Minibinder variants against a Caulobacteraceae DUF1775 domain-containing protein

The binder covers a patch of loops on this DUF1775 domain-containing protein, where a phenylalanine, a leucine and several prolines lie among arginines and glutamates. All structures and binding outcomes here are computed predictions, and none comes from an experiment.

Target sequence: MNRFTAMALALVLLPVTAQAHVTVSPSESTPGKTETYTFNVPTEGKSPTTTVELEVPPEMTIVSVNGPETAYTLTKSADRIVGVTWRVNIPPGGRQQLVVVARNPTEPSFGVQWKVHQRFADGTSADWIDPPPARPAPRTRVLPK

Starting binder, two helices joined by a loop: MTEEERILQKMEDAFEDNKAELSSPEMKSPEAKLREIELFLANMKYWIKRLKEVREEKKRGGQ

Predicted complex (target, then binder):
């Protein structure tokens, strides 16, 4: 078997994992760091995703949101950003990355929950907010060094 | 809320998160389970140390 045959087989055996879930990267970070968090938002089903709403975890402080200001709105409580709502058009089978810059808590947290509400053009929703029966929230562990 | 009560709540939250992760249908690998338990123990060790520090301050007349 030549090298070209082996390479072709390897490509077939490395499928792109279609993420069924809203996920966050990184899933682990360290106390006090200013980290760039990327949410990967897939559209399952037949209706496009039109809105993604992030509930900012109480442990996190949003520093900035990437992208044009016309693409999102901020929800504030006092002087604190407590929510980010993106207007999107993620077609069925598509995905989009949404990015925030946030400062981590100064103390460890075993699981920071990034609660996300996903809304579709047909008026339905998917809530990534834990616990069951809701879908699992994206999580970041802020771990002791 | 007292600092002691706040720390105890942090420990309870970590316990519940660990329980949820180990119970997840997606947690199938023994290696992943072991890693999850190790991270939990490191986190609890930190909070136990914090709790002992707070209790010692209280004995010396700290707030």
């Amino acid at each position: 078997m030549n090298r070209f045959t082996a390479m072709a087989l390897a490509l077939v055996l490395l499928p792109v994992t279609a993420q069924a879930h809203v996920t966050v990267s990184p899933s682990e970070s360290t106390p006090g760091k200013t980290e760039t968090y990327t949410f990967n938002v897939p559209t399952e089903g037949k209706s496009p995703t039109t809105t993604v709403e992030l509930e900012v975890p109480p442990e996190m402080t949003i520093v900035s949101v990437n992208g044009p200001e016309t693409a999102y709105t901020l929800t504030k409580s006092a002087d604190r950003i407590v929510g980010v709502t993106w207007r999107v058009n993620i077609p069925p089978g598509g995905r989009q990355q949404l990015v925030v810059v946030a400062r981590n808590p100064t103390e460890p947290s075993f699981g920071v929950q990034w609660k996300v509400h996903q809304r579709f053009a047909d008026g339905t929703s998917a809530d990534w907010i834990d616990p069951p029966p809701a879908r699992p929230a994206p999580r970041t562990r802020v771990l002791p060094k | 809320m007292t600092e002691e009560e706040r720390i105890l709540q942090k420990m309870e939250d970590a316990f519940e998160d660990n329980k949820a992760e180990l119970s997840s249908p997606e947690m199938k690998s023994p290696e992943a389970k072991l890693r999850e338990i190790e991270l939990f123990l490191a986190n609890m060790k930190y909070w136990i140390k914090r709790l002992k520090e707070v209790r010692e301050e209280k004995k010396r007349g700290g707030q």

Below, His21, Glu28 and residues numbered above 100 belong to the target, and all others to the binder. Each variant is made from the running best and compared with it.

The first change is p.Asp17Met, in helix 1, where the aspartate lies against Phe110 and forms a salt bridge with Arg139. Predicted affinity is much higher, and this becomes the running best. Methionine packs against Phe110, Gln113 and Arg139, while Glu21 and Ser24 gain contact with Pro132, and Pro25 with Pro133. A flexible nonpolar chain probably suits this spot better than a charge.

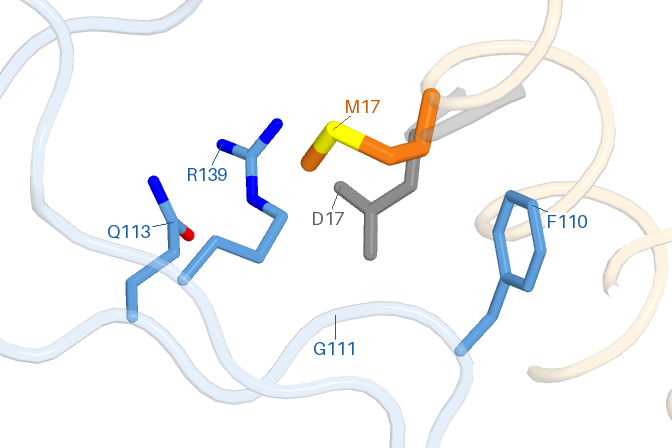
The change p.Asp17Met beside Phe110, Gln113 and Arg139, with the old side chain gray, the new one orange and target residues blue. Throughout, dashed lines are the polar contacts of just the one model drawn; the text follows the consensus of the predictions, so the two can differ.

In helix 2, p.Leu39Tyr + p.Phe40Tyr replaces a leucine touching Glu28, Arg141 and Leu143 and a phenylalanine resting on Phe110. Predicted affinity is lower. Tyr40 stays on Phe110. Tyr39 hydrogen-bonds to Glu28 and meets Phe110 and Arg141 but leaves Leu143, and the Arg35 salt bridge to Glu28 disappears. Crowding is plausible, though neither change is tested alone.

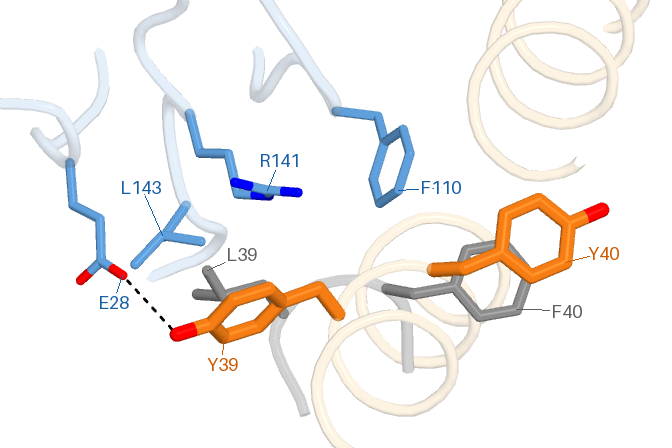
The changes p.Leu39Tyr + p.Phe40Tyr near Glu28, Phe110, Arg141 and Leu143.

With p.Arg6Tyr + p.Glu26Asp + p.Glu36Asp, the residues replaced are Arg6, paired with Glu107, the loop's Glu26, touching His21, and Glu36, paired with Arg141. Predicted affinity is much lower. The binder cannot be placed reliably, so its contacts offer no explanation.

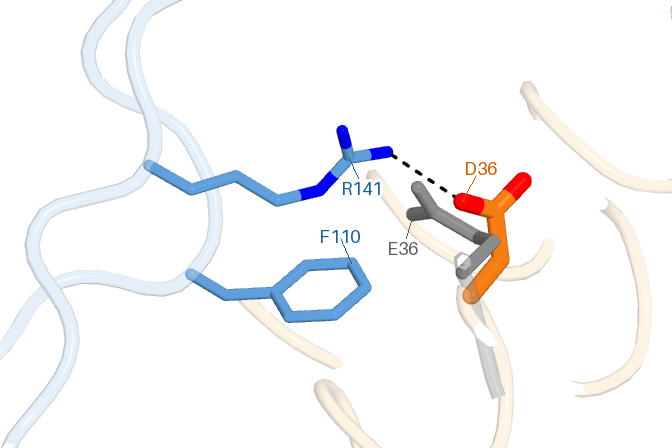
The change p.Glu36Asp with Phe110 and Arg141.

The change p.Arg35Lys acts on the helix 2 arginine that forms a salt bridge with Glu28. The result is lower predicted affinity. Lysine keeps the bridge, but Glu21 slips off Pro132. Arginine's broader, multi-donor head may hold the binder in a better position.

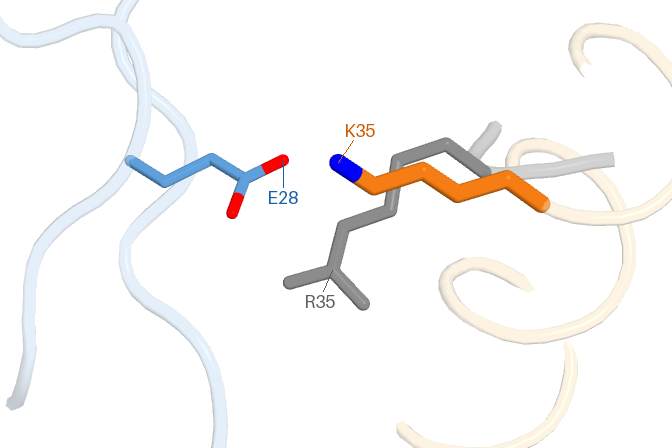
The change p.Arg35Lys opposite Glu28.

Next, p.Ala14Gln + p.Tyr46Ile alters an alanine against Phe110 and a tyrosine against Pro108. Predicted affinity is much lower, and the modelled placement is too uncertain to read. Glutamine might crowd Phe110, or isoleucine might cover the proline less well than a ring.

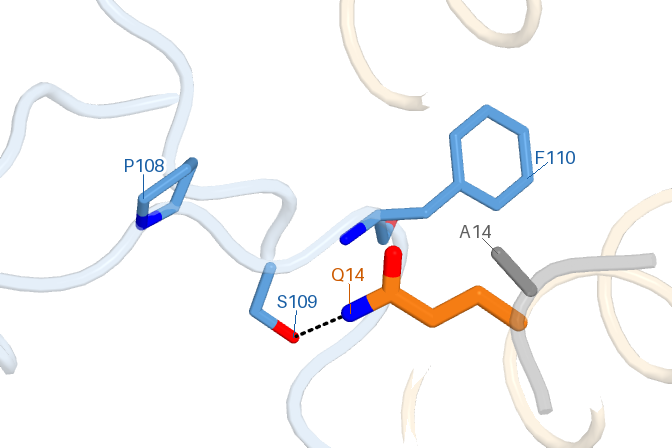
The change p.Ala14Gln near Pro108, Ser109 and Phe110.

In p.Asn18Glu + p.Asn43Glu, both original asparagines touch Phe110, and Asn43 also reaches Leu143. This variant has lower predicted affinity. Glu43 remains on Phe110, but Glu18 has no lasting partner and Phe40 loses the ring. Negative charge is probably costly around this nonpolar group.

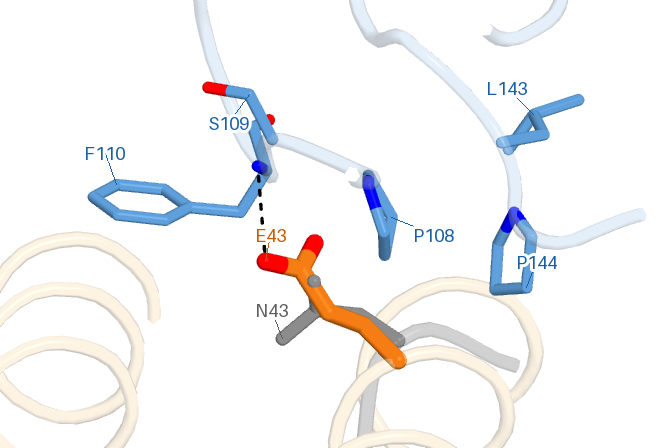
The change p.Asn43Glu among Pro108, Phe110 and Leu143.

The pair p.Glu26Thr + p.Trp47Asn replaces the loop residue on His21 and the tryptophan on Glu107 and Pro108. Predicted affinity is about the same, and the running best stands. Neither new residue holds a contact, but Lys10 now pairs with Glu107 and hydrogen-bonds to the Pro108 backbone, and Tyr46 reaches Glu107. These neighbours may make up the loss.

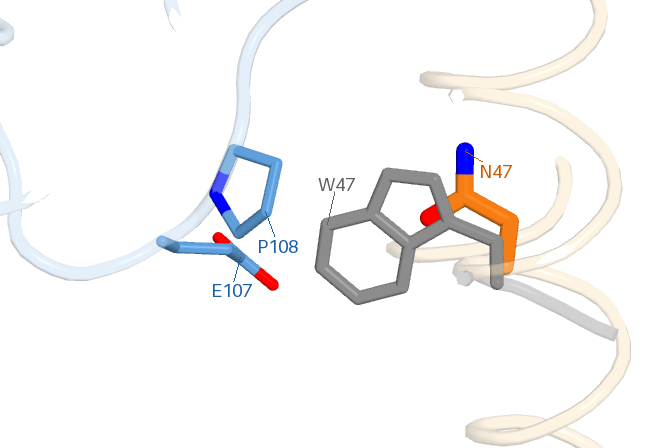
The change p.Trp47Asn beside Glu107 and Pro108.

In p.Ser24Lys + p.Arg35Lys, the old serine sits on Pro132 and the old arginine pairs with Glu28. Predicted affinity comes out much lower. Lys35 keeps its bridge, but Lys24 finds no stable partner, Glu21 and Pro25 leave the prolines, and Met17 trades Arg139 for Gly111. The drop exceeds that of p.Arg35Lys alone, suggesting that a long cation fits poorly at position 24.

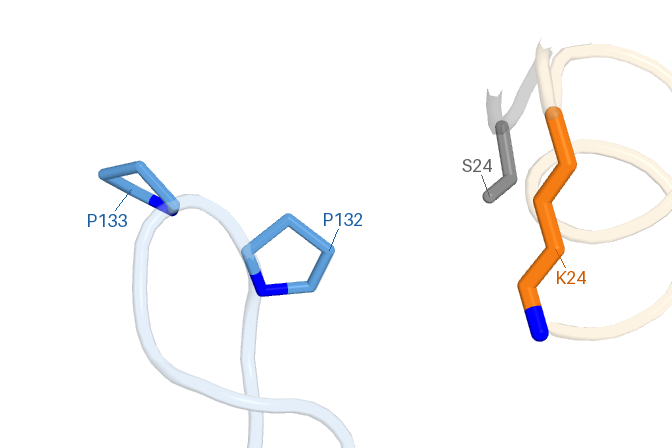
The change p.Ser24Lys next to Pro132 and Pro133.

The variant p.Ala20Met + p.Glu26Asn + p.Arg35Lys changes an alanine grazing Pro132, the glutamate on His21 and the partner of Glu28. Here predicted affinity is lower. Met20 only brushes Asp130 and Arg139, Asn26 scarcely reaches His21, and packing on Pro132 and Pro133 is lost. Lys35, still bridged, could account for the decline by itself.

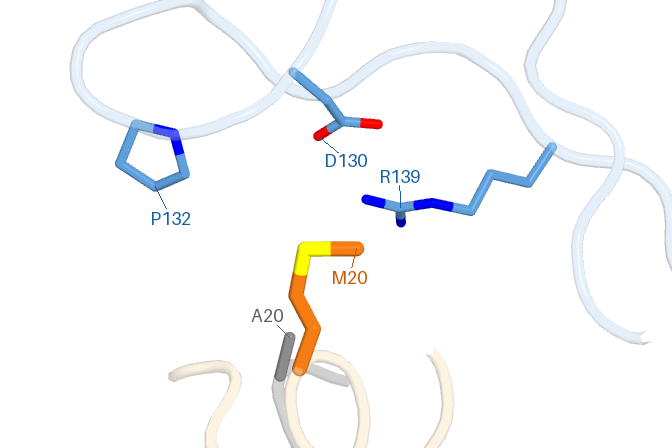
The change p.Ala20Met near Asp130, Pro132 and Arg139.

The change p.Met17Glu replaces the methionine lying across Phe110, Gln113 and Arg139. Predicted affinity is much lower. Glutamate touches Phe110 and hydrogen-bonds to the Gly111 backbone, but the binder's contacts with Pro132 and Pro133 vanish. Both acids fare worse than methionine, so nonpolar character seems to matter beyond length.

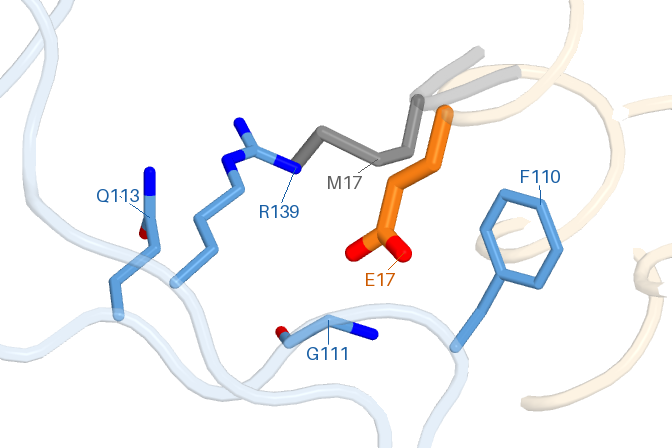
The change p.Met17Glu with Phe110, Gly111, Gln113 and Arg139.

With p.Leu39Asp, the leucine touching Glu28, Arg141 and Leu143 becomes an acid. Predicted affinity is higher, making this the running best. Asp39 forms a salt bridge with Arg141 and still touches Leu143. That pairing apparently outweighs repulsion from nearby Glu28.

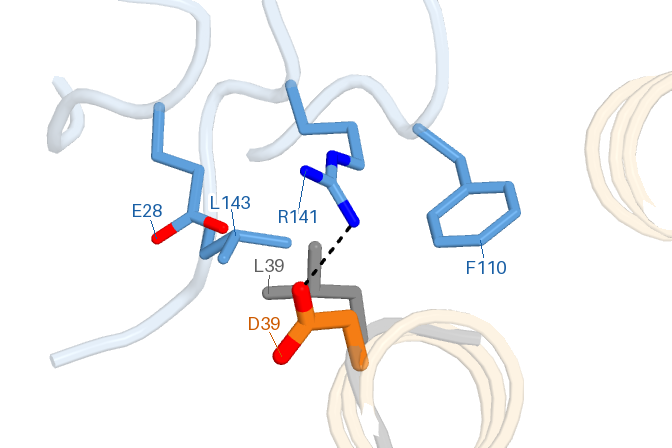
The change p.Leu39Asp among Glu28, Arg141 and Leu143.

In p.Lys10Asn + p.Trp47Tyr, the lysine just reaches Glu107 and the tryptophan packs against it. Lower predicted affinity follows. Asn10 has no regular partner, while Tyr47 hydrogen-bonds to the Pro108 backbone, Tyr46 meets Glu107 and Ala42 meets Pro144. Lys10 may be missed, since it stepped in when Trp47 was replaced earlier.

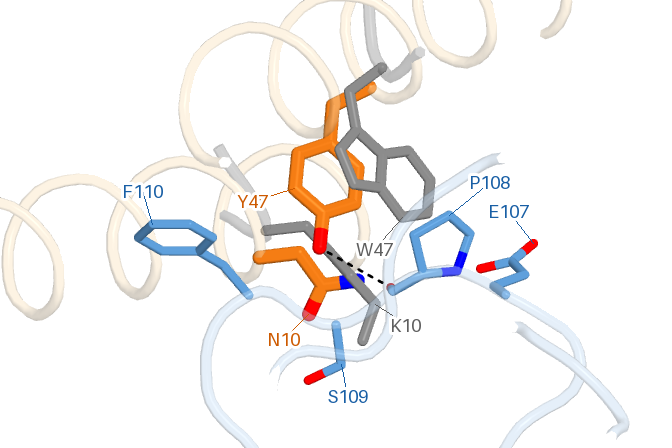
The changes p.Lys10Asn + p.Trp47Tyr near Glu107 and Pro108.

The set p.Glu21Arg + p.Asp39Asn + p.Ala42Leu replaces the acids paired with Arg139 and Arg141, respectively, and an alanine at the edge of Pro144. Predicted affinity is much lower. Arg21 brings positive charge close to both arginines, and Asn39 hydrogen-bonds to Glu28 but cannot form a salt bridge. Leu42 does pack on Pro144, so the charge changes are the likelier cause.

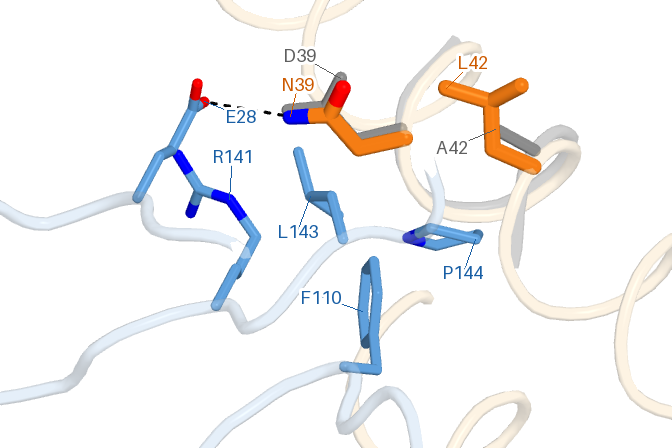
The changes p.Asp39Asn + p.Ala42Leu with Glu28, Arg141 and Pro144.

In p.Glu36Thr + p.Tyr46Trp, the glutamate touches Phe110 and pairs with both arginines, while the tyrosine lies on Pro108 and Pro144. Predicted affinity is higher, and both changes join the running best. Thr36 hydrogen-bonds to Arg141, which gains a salt bridge from Glu21. Trp46 adds contact with Glu107, and Trp47 engages Pro108, though Ala14 leaves Phe110 and Pro132 is released. Either relief of crowded acids or the larger ring could help.

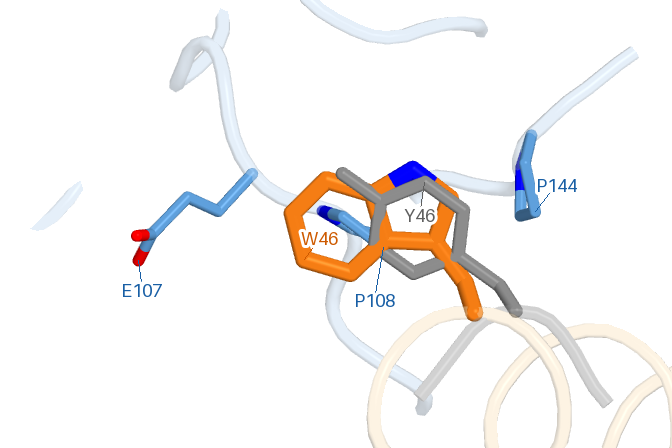
The change p.Tyr46Trp against Glu107, Pro108 and Pro144.

The variant p.Asn18Leu + p.Ser24Asp + p.Asn43Val alters the two asparagines on Phe110 and a serine now without a lasting contact. Predicted affinity is higher, and all three changes are kept. Leu18 packs on Phe110, Val43 spans Pro108, Ser109 and Phe110, and Glu21 and Thr36 also reach the ring. Asp24 meets Pro132 and Pro133, and Pro25 regains Pro133. Nonpolar cover for Phe110 would fit the earlier decline with glutamates, although the loop change may contribute too.

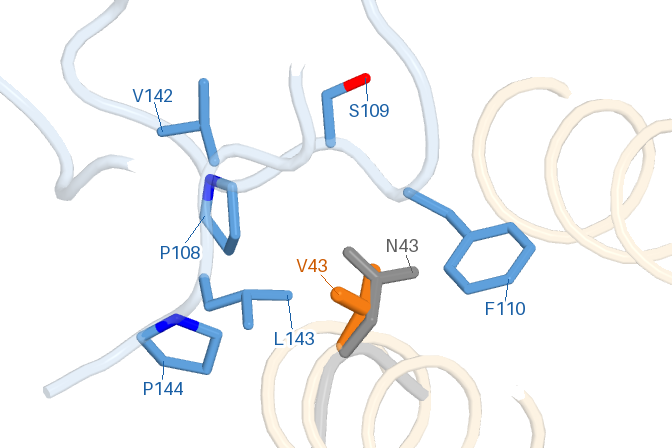
The change p.Asn43Val beside Pro108, Ser109 and Phe110.

The change p.Trp46Tyr reverts the tryptophan touching Glu107, Pro108 and Pro144. Predicted affinity is essentially unchanged, and Trp46 stays. Tyrosine touches only Pro108, and Trp47 loses its backbone hydrogen bond. Either ring seems sufficient, which hints that Thr36 supplied the earlier gain, although the background has since changed.

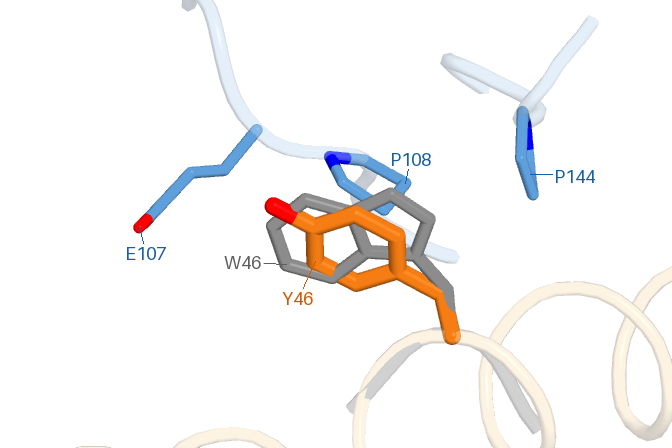
The change p.Trp46Tyr with Glu107, Pro108 and Pro144.

The best design overall carries p.Asp17Met + p.Asn18Leu + p.Ser24Asp + p.Glu36Thr + p.Leu39Asp + p.Asn43Val + p.Tyr46Trp. Its predicted affinity is much higher than the starting binder's, and its interface is modelled with confidence.

Final sequence: MTEEERILQKMEDAFEMLKAELSDPEMKSPEAKLRTIEDFLAVMKWWIKRLKEVREEKKRGGQ

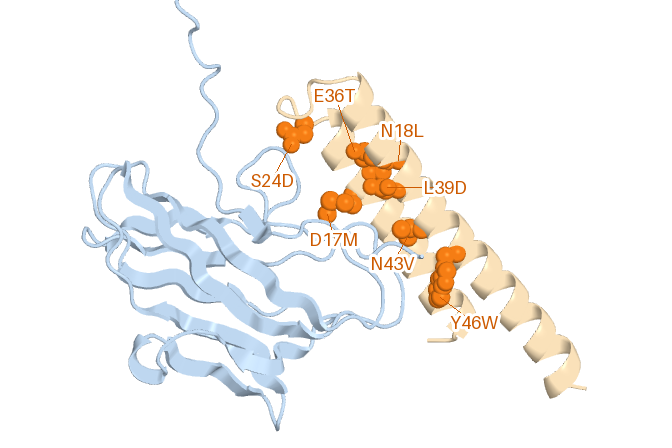
The final complex, with the target pale blue, the binder pale orange and side chains that differ from the start as orange spheres.

The predictions favor nonpolar side chains around the target's Phe110: methionine at binder position 17, most clearly, along with Leu18, Phe40 and Val43. For Arg139 and Arg141 they favor acids at 21 and 39, with threonine at 36 as a neutral hydrogen-bonding partner. Arginine is preferred to lysine at 35, opposite Glu28. Either tyrosine or tryptophan serves at 46 over Pro108, and a short residue at 24 lets the binder's loop rest on Pro132 and Pro133. Arg6 pairs with Glu107 but is never changed alone, while Glu26 and Trp47 appear replaceable together. The predictions argue against an acid at 17 and, less directly because the changes came in groups, against glutamates at 18 and 43, arginine at 21 and lysine at 24.